# Reading the interface of a minibinder and a NIL domain

An arginine in a loop marks one end of the binding site on our target, a NIL domain-containing protein from Chloroflexota. The site also takes in a helical surface and an exposed strand edge. The binder is an 86-residue minibinder that faces it mainly with its first helix and third strand. Every structure here, and every gain, loss or lack of change, is computed rather than measured.

Target sequence: MPTRTLRLIYPPSLLRHPIINQVILDFEVSINILRAQVTAEEGWLEIQLSGESREVARTMAWLEEIGIQVIEVEQ

Starting binder: NPNTVEILDLEIEIEEYDDGGMDITIVATHAPGPKAANLAQALLWNAVVNELFDDPDIQFAEYIITIDPSRDGNTVRLDIEIRPKQ

Modelled complex:
């Protein structure tokens, strides 16, 4: 089961929204939050995203679609 | 509702420092369920972010926020460090 480490760059408009909760509800994936940084101009969250390859891909595509920049980070 | 998680208990401990930094420990006990730990963690994360946005003393550009989650049984814990940028 693939696990990806991602940095999610949130636009300020999404920081207050329960995006991670939505992912858990809508996709068959598991998320482990590793760390976060929040500033006035952006917020980012580093997560481990794991699940079946198709579900992981769907999750990443959905995050991009709603305006979150998804950056895969080197382990 | 299988798409929610029930929080049964919530304990919050806050330590504030003279430079405006904080340590926040949140421990939530949740009802059991297949997605319960993932949902509880996500709920706590979202609640913390909203409280920080609502706090007039916290300007996000001036702080680094680090979250160290852990889980044990039906308990999720967030250790949150808020530190002024140098």
């Amino acid at each position: 089961m693939p696990t990806r480490t991602l940095r999610l760059i949130y636009p300020p408009s999404l920081l207050r929204h329960p995006i991670i909760n939505q992912v858990i509800l809508d996709f068959e994936v598991s998320i482990n939050i590793l760390r976060a940084q929040v500033t006035a101009e952006e917020g980012w969250l580093e997560i481990q995203l794991s699940g079946e390859s198709r579900e992981v891909a769907r999750t990443m595509a959905w995050l991009e679609e709603i305006g979150i920049q998804v950056i895969e980070v080197e382990q | 509702n299988p798409n929610t998680v029930e929080i049964l208990d919530l304990e919050i401990e806050i330590e504030e420092y003279d430079d405006g930094g904080m340590d926040i420990t949140i421990v939530a006990t949740h009802a059991p369920g297949p997605k319960a730990a993932n949902l509880a963690q996500a709920l706590l994360w979202n609640a913390v972010v909203n409280e920080l946005f609502d706090d007039p003393d916290i300007q996000f550009a001036e702080y680094i926020i680090t979250i160290d989650p852990s889980r044990d049984g039906n308990t999720v814990r967030l250790d949150i460090e808020i530190r002024p940028k140098q």

Each step makes one replacement in the template, the best design so far, and is compared with it.

## 1. I65V

Binder I65, in strand 3, only grazes target A36, Q37 and V38. What does the smaller valine do?

Prediction: The replacement is neutral, and the template stays. V65 makes a backbone hydrogen bond with the backbone of target V38, which apparently adds little in this setting.

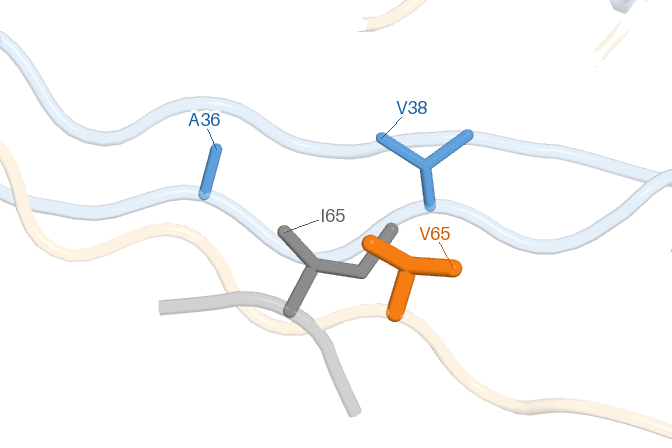
I65V near target A36 and V38, with the old side chain gray, the new one orange and target residues blue. These views use one predicted model apiece and draw its polar contacts as dashes; the text follows the consensus of the predictions, so the two can differ.

## 2. N38D

Binder N38, in helix 1, rests against target I24. What happens when its amide becomes a carboxylate?

Prediction: The modelled interface improves, and N38D enters the template. D38 keeps the I24 contact and hydrogen-bonds to the target's I31 backbone, while binder K35 gains contacts with target I24 and the F27 backbone. A compact, strong hydrogen-bond acceptor probably suits this strand edge.

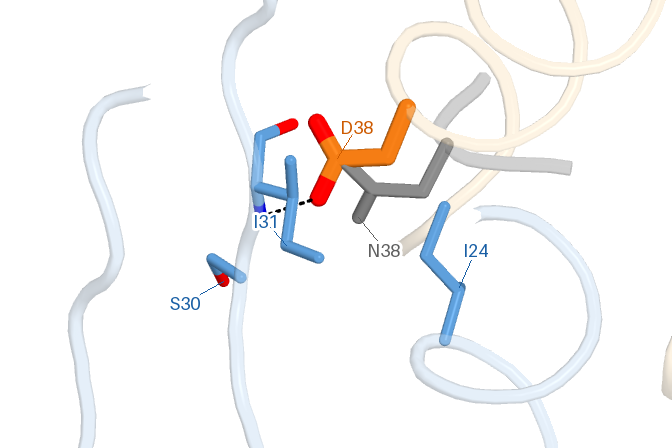
N38D with target I24, S30 and I31.

## 3. D38W

Binder D38 now touches target I24 and bonds to the I31 backbone. How does tryptophan fare here?

Prediction: It scores far below the template. W38 retains those contacts and reaches target S30, but other links disappear: binder K35 to target F27, Q41 to target N32, and W45 to target V38. The large ring may displace its neighbours.

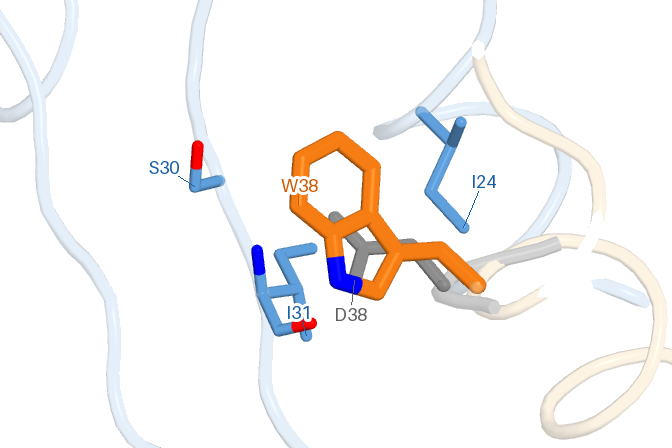
D38W beside target I24, S30 and I31.

## 4. Q41Y

In helix 1, binder Q41 lies against target I33 and hydrogen-bonds to its backbone and to target N32. What follows from placing tyrosine here?

Prediction: The modelled interface deteriorates sharply, and the binder cannot be placed reliably. A rigid aromatic ring probably cannot reproduce the bonding geometry of glutamine's amide.

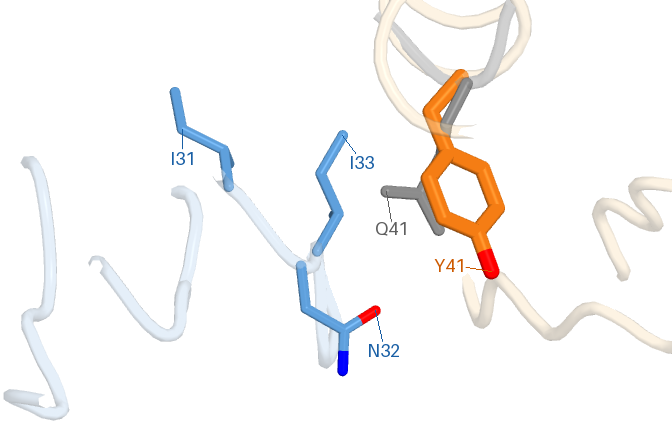
Q41Y with target I31, N32 and I33.

## 5. D38K

Binder D38 presents a negative charge by target I24 and the I31 backbone. What if lysine reverses it?

Prediction: The replacement is strongly deleterious, leaving no dependable model of the complex. Lysine is longer and its charged amine cannot accept a hydrogen bond, either of which could matter.

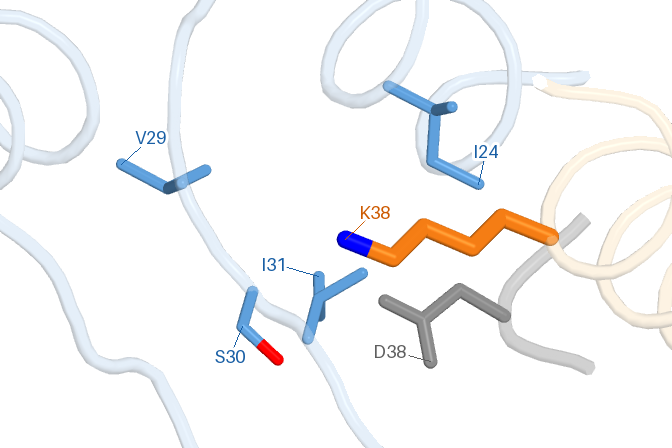
D38K among target I24, V29, S30 and I31.

## 6. A42R

Binder A42, in helix 1, sits against the target's helical I20 and N21. How does arginine compare?

Prediction: A42R scores far below the template, with no trustworthy binding arrangement. The helices probably meet too closely to admit a long, charged side chain.

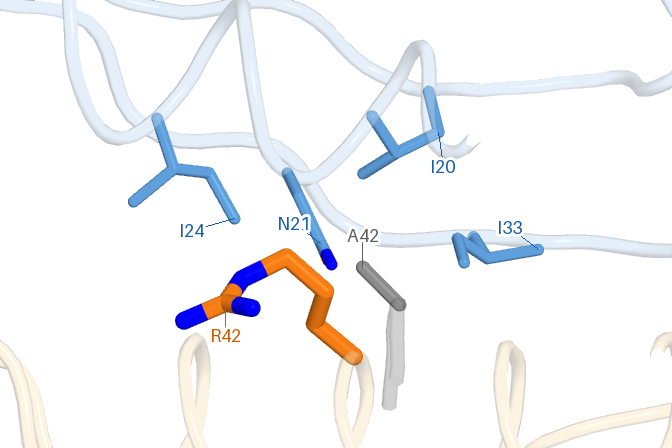
A42R with target I20, N21, I24 and I33.

## 7. I64L

Binder I64, in strand 3, contacts target Q37 and T39. What changes with its isomer leucine?

Prediction: The variant scores level with the template, so I64 stays. L64 touches only Q37, suggesting that a similar aliphatic side chain can do without T39.

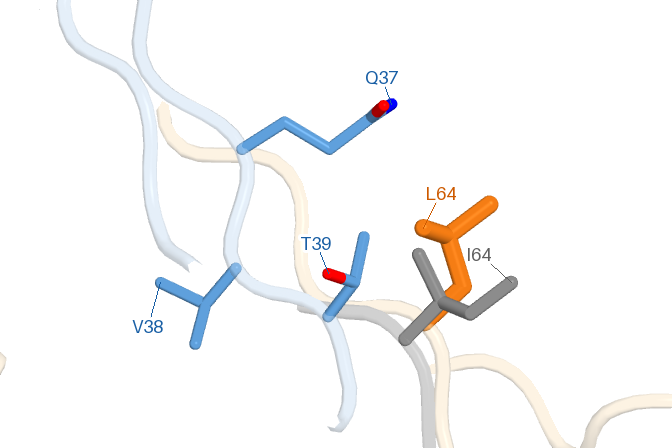
I64L alongside target Q37, V38 and T39.

## 8. D54P

Binder D54, in helix 1, forms a salt bridge with the target's loop arginine, R16. What is the effect of proline?

Prediction: The modelled interface deteriorates greatly. Backbone hydrogen bonds from binder P54 and F53 to R16 replace the salt bridge. Binder N46 loses its bonds to the target's R16 and H17 backbone, and F53 leaves target L15. Besides removing the charge, proline probably distorts the helix.

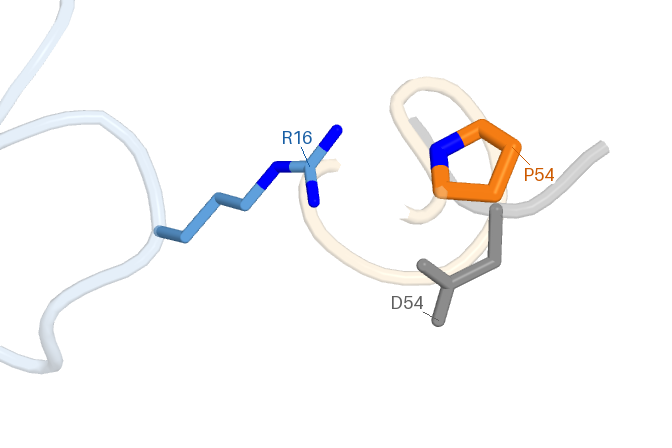
D54P and target R16.

## 9. N50F

Binder N50, in helix 1, leans on target R16 and hydrogen-bonds to its side chain and backbone. How does phenylalanine do in its place?

Prediction: N50F is strongly deleterious, and the binder's placement becomes uncertain. The likely reason is that the ring adds bulk while offering the loop no hydrogen bonds.

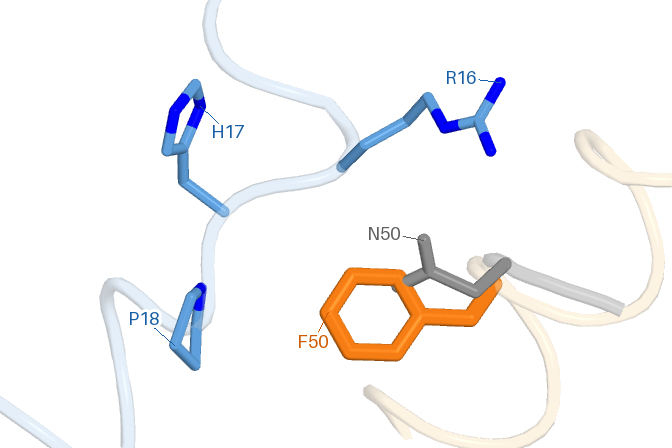
N50F by target R16, H17 and P18.

## 10. I64Y

Binder I64 lies across target Q37 and T39. What does an aromatic tyrosine do here?

Prediction: It scores below the template. Y64 has no lasting contact with the target, and binder V49 loses target L15. The ring seems to fit this surface less well than isoleucine or leucine.

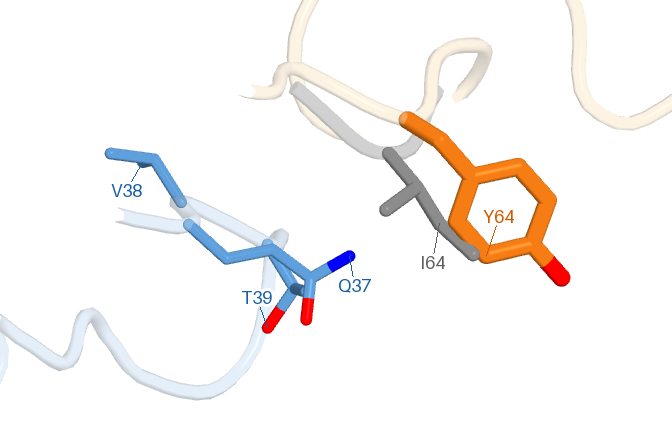
I64Y with target Q37, V38 and T39.

## 11. D68E

Binder D68, in strand 3, just brushes target L34 and R35. What comes of lengthening it to glutamate?

Prediction: The effect is neutral, and D68 is retained. E68 stays just as peripheral, which probably explains the result, although binder P69 loses contact with target L34.

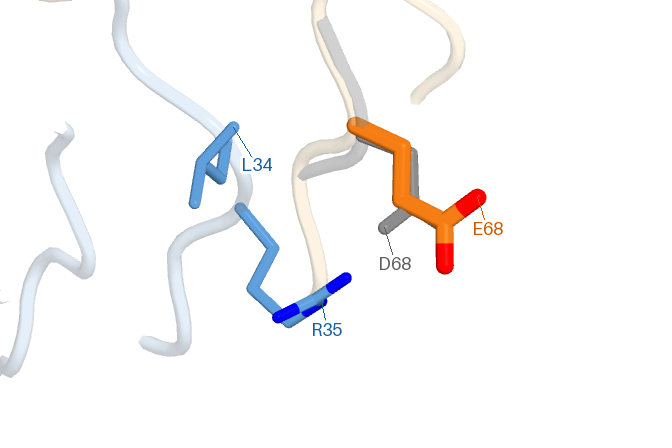
D68E near target L34 and R35.

## 12. N50E

Binder N50 engages target R16 through an uncharged amide. How does a negative glutamate compare?

Prediction: The modelled interface deteriorates. E50 forms a salt bridge with R16 in place of asparagine's hydrogen bonds. Binder N46 trades its bonds to the target's R16 and H17 backbone for a bond to N21, and binder K35 releases target F27. Charge pairing apparently cannot offset the disturbed network.

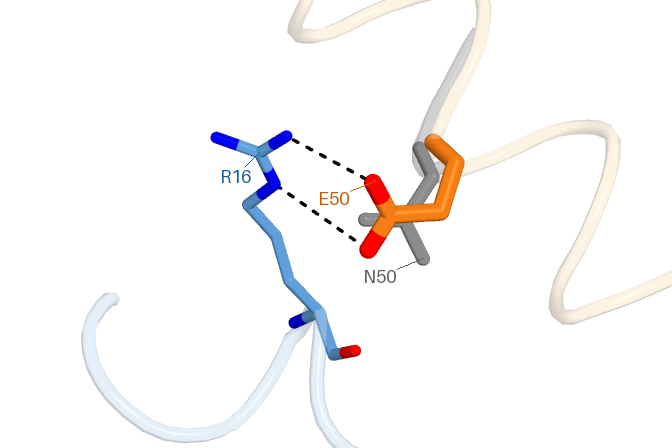
N50E and target R16.

## 13. D54G

Binder D54 pairs its charge with target R16. What if glycine removes the side chain?

Prediction: The replacement is deleterious. G54 scarcely reaches R16, though binder F53 gains target V38. The lost salt bridge is a likely cause, as with proline, and glycine may also loosen the helix.

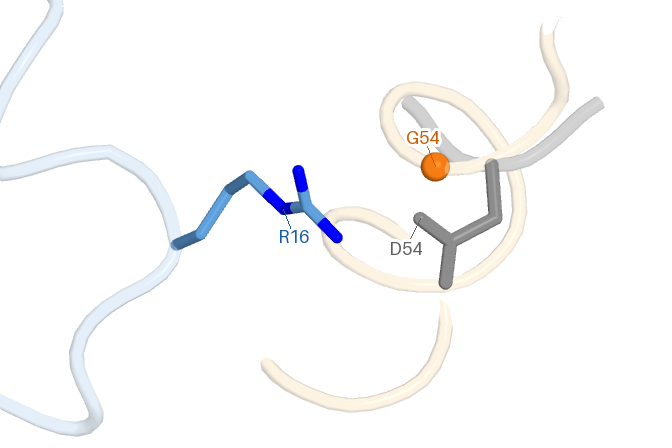
D54G beside target R16.

## 14. F53E

Binder F53, in helix 1, covers target L15 and R16. What results from exchanging its ring for glutamate?

Prediction: F53E scores about the same as the template and is not kept. E53 gives up L15 but stays against R16 and forms a salt bridge with it. The gain and loss may cancel.

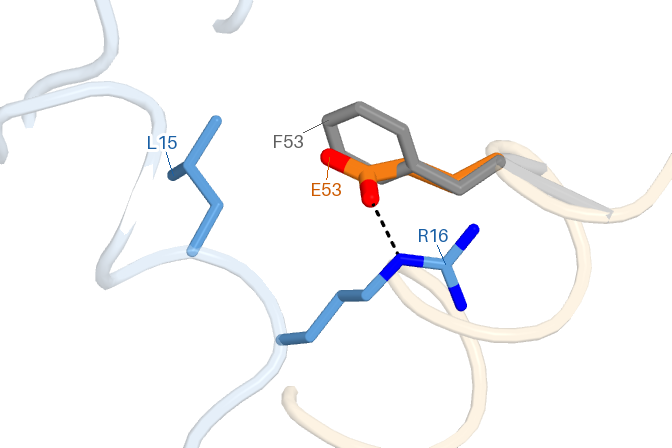
F53E with target L15 and R16.

## 15. I65V

In the template carrying N38D, the backbone of binder I65 already hydrogen-bonds with that of target V38. How does valine fare now?

Prediction: It is beneficial, and I65V joins the template. The backbone bond persists, binder F53 gains target A40, and binder F60 and K85 gain target T39, while binder V49 loses target L15. The smaller side chain may let its surroundings settle closer. The contrast with step 1 suggests that the background matters.

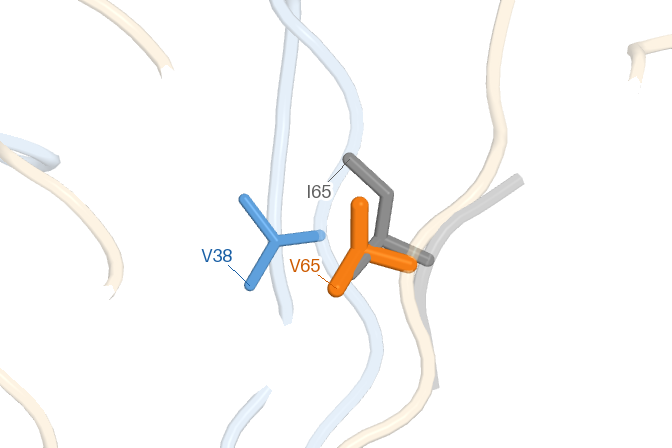
I65V and target V38.

## 16. Q41N

Binder Q41 bonds to target N32 and the I33 backbone. What happens with asparagine, the same amide one carbon shorter?

Prediction: The variant scores far below the template. N41 touches I33, but the hydrogen bonds are gone. Binder F53 and K85 also lose contacts around target T39 to E41, despite new bonds from binder D38 and T66 to target S30 and Q37, respectively. Glutamine's reach appears to be important.

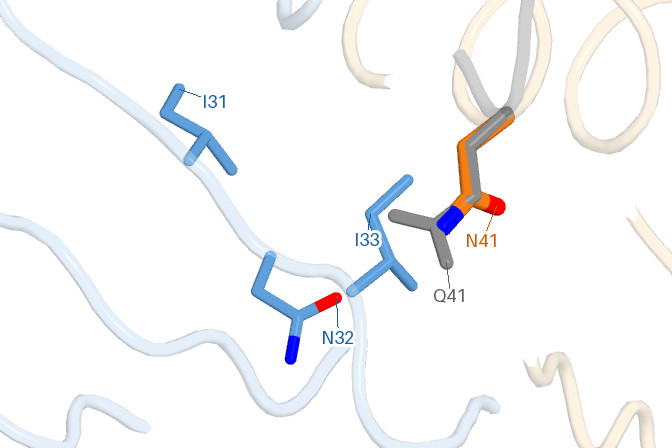
Q41N with target I31, N32 and I33.

## 17. P69F

Binder P69, in strand 3, contacts target I33 and L34. What does phenylalanine change?

Prediction: The modelled interface improves greatly, and P69F is carried forward. F69 adds target R35 and L45 to those contacts and pairs its backbone with that of L34. Binder V49 gains target L15 and R16, while binder L39, W45 and N46 give up some contact. The benefit probably comes from broader hydrophobic packing and a backbone NH, which proline lacks.

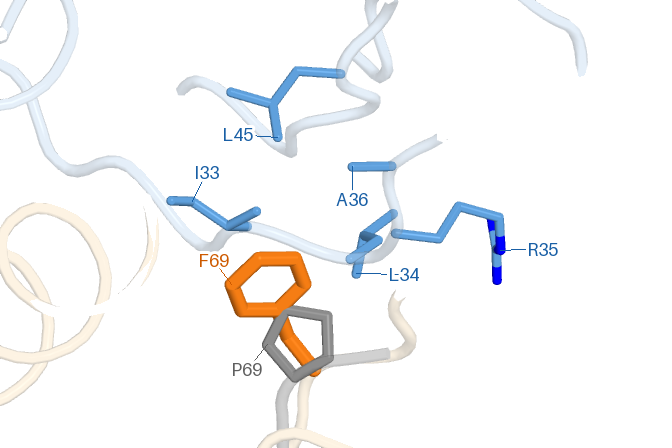
P69F among target I33, L34, R35, A36 and L45.

## 18. V65A

Binder V65 pairs with target V38 backbone to backbone. What if it is trimmed to alanine?

Prediction: The replacement is neutral, so V65 remains. A65 preserves the pairing, and binder N50 gains a bond to the target's R16 backbone. A contact made through the main chain plausibly tolerates this smaller side chain.

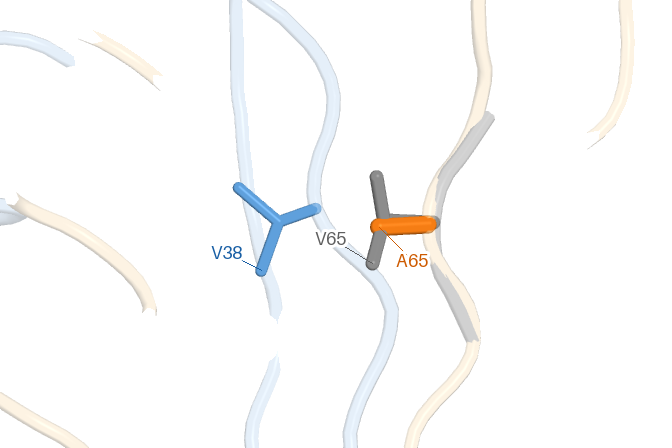
V65A beside target V38.

## What the target wants from a binder

The best design carries N38D, I65V and P69F. It scores far above the start, and its interface is predicted with confidence.

Final binder: NPNTVEILDLEIEIEEYDDGGMDITIVATHAPGPKAADLAQALLWNAVVNELFDDPDIQFAEYIVTIDFSRDGNTVRLDIEIRPKQ

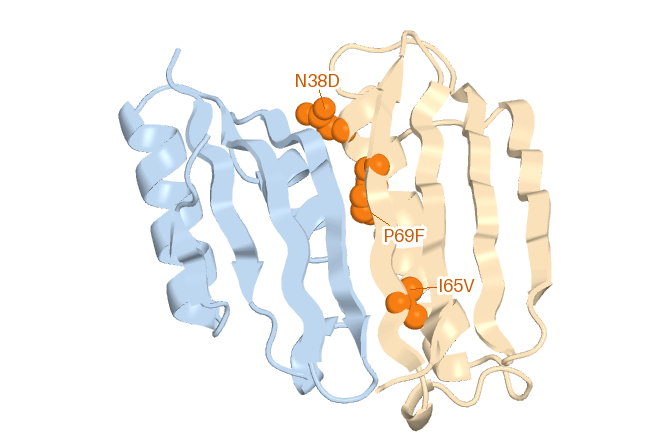
The final complex, with the target pale blue, the binder pale orange and side chains that differ from the start as orange spheres.

Along the target's strand edge, the predictions favor precise hydrogen bonding: a compact aspartate at binder position 38, a full-length glutamine at 41, and backbone pairing through 65, 67 and 69. Hydrophobic packing accompanies these bonds, with phenylalanine at 69, isoleucine or leucine at 64, and the unvaried W45. Valine or alanine suits position 65.

Around target R16, they favor asparagine at binder position 50 and aspartate at 54. An added salt bridge is no guarantee of improvement, since glutamate is neutral at 53 and deleterious at 50.

The predictions argue against tryptophan or lysine at binder position 38, a shorter amide at 41, aromatic rings at 41, 50 or 64, arginine in place of the small A42, and proline or glycine at 54.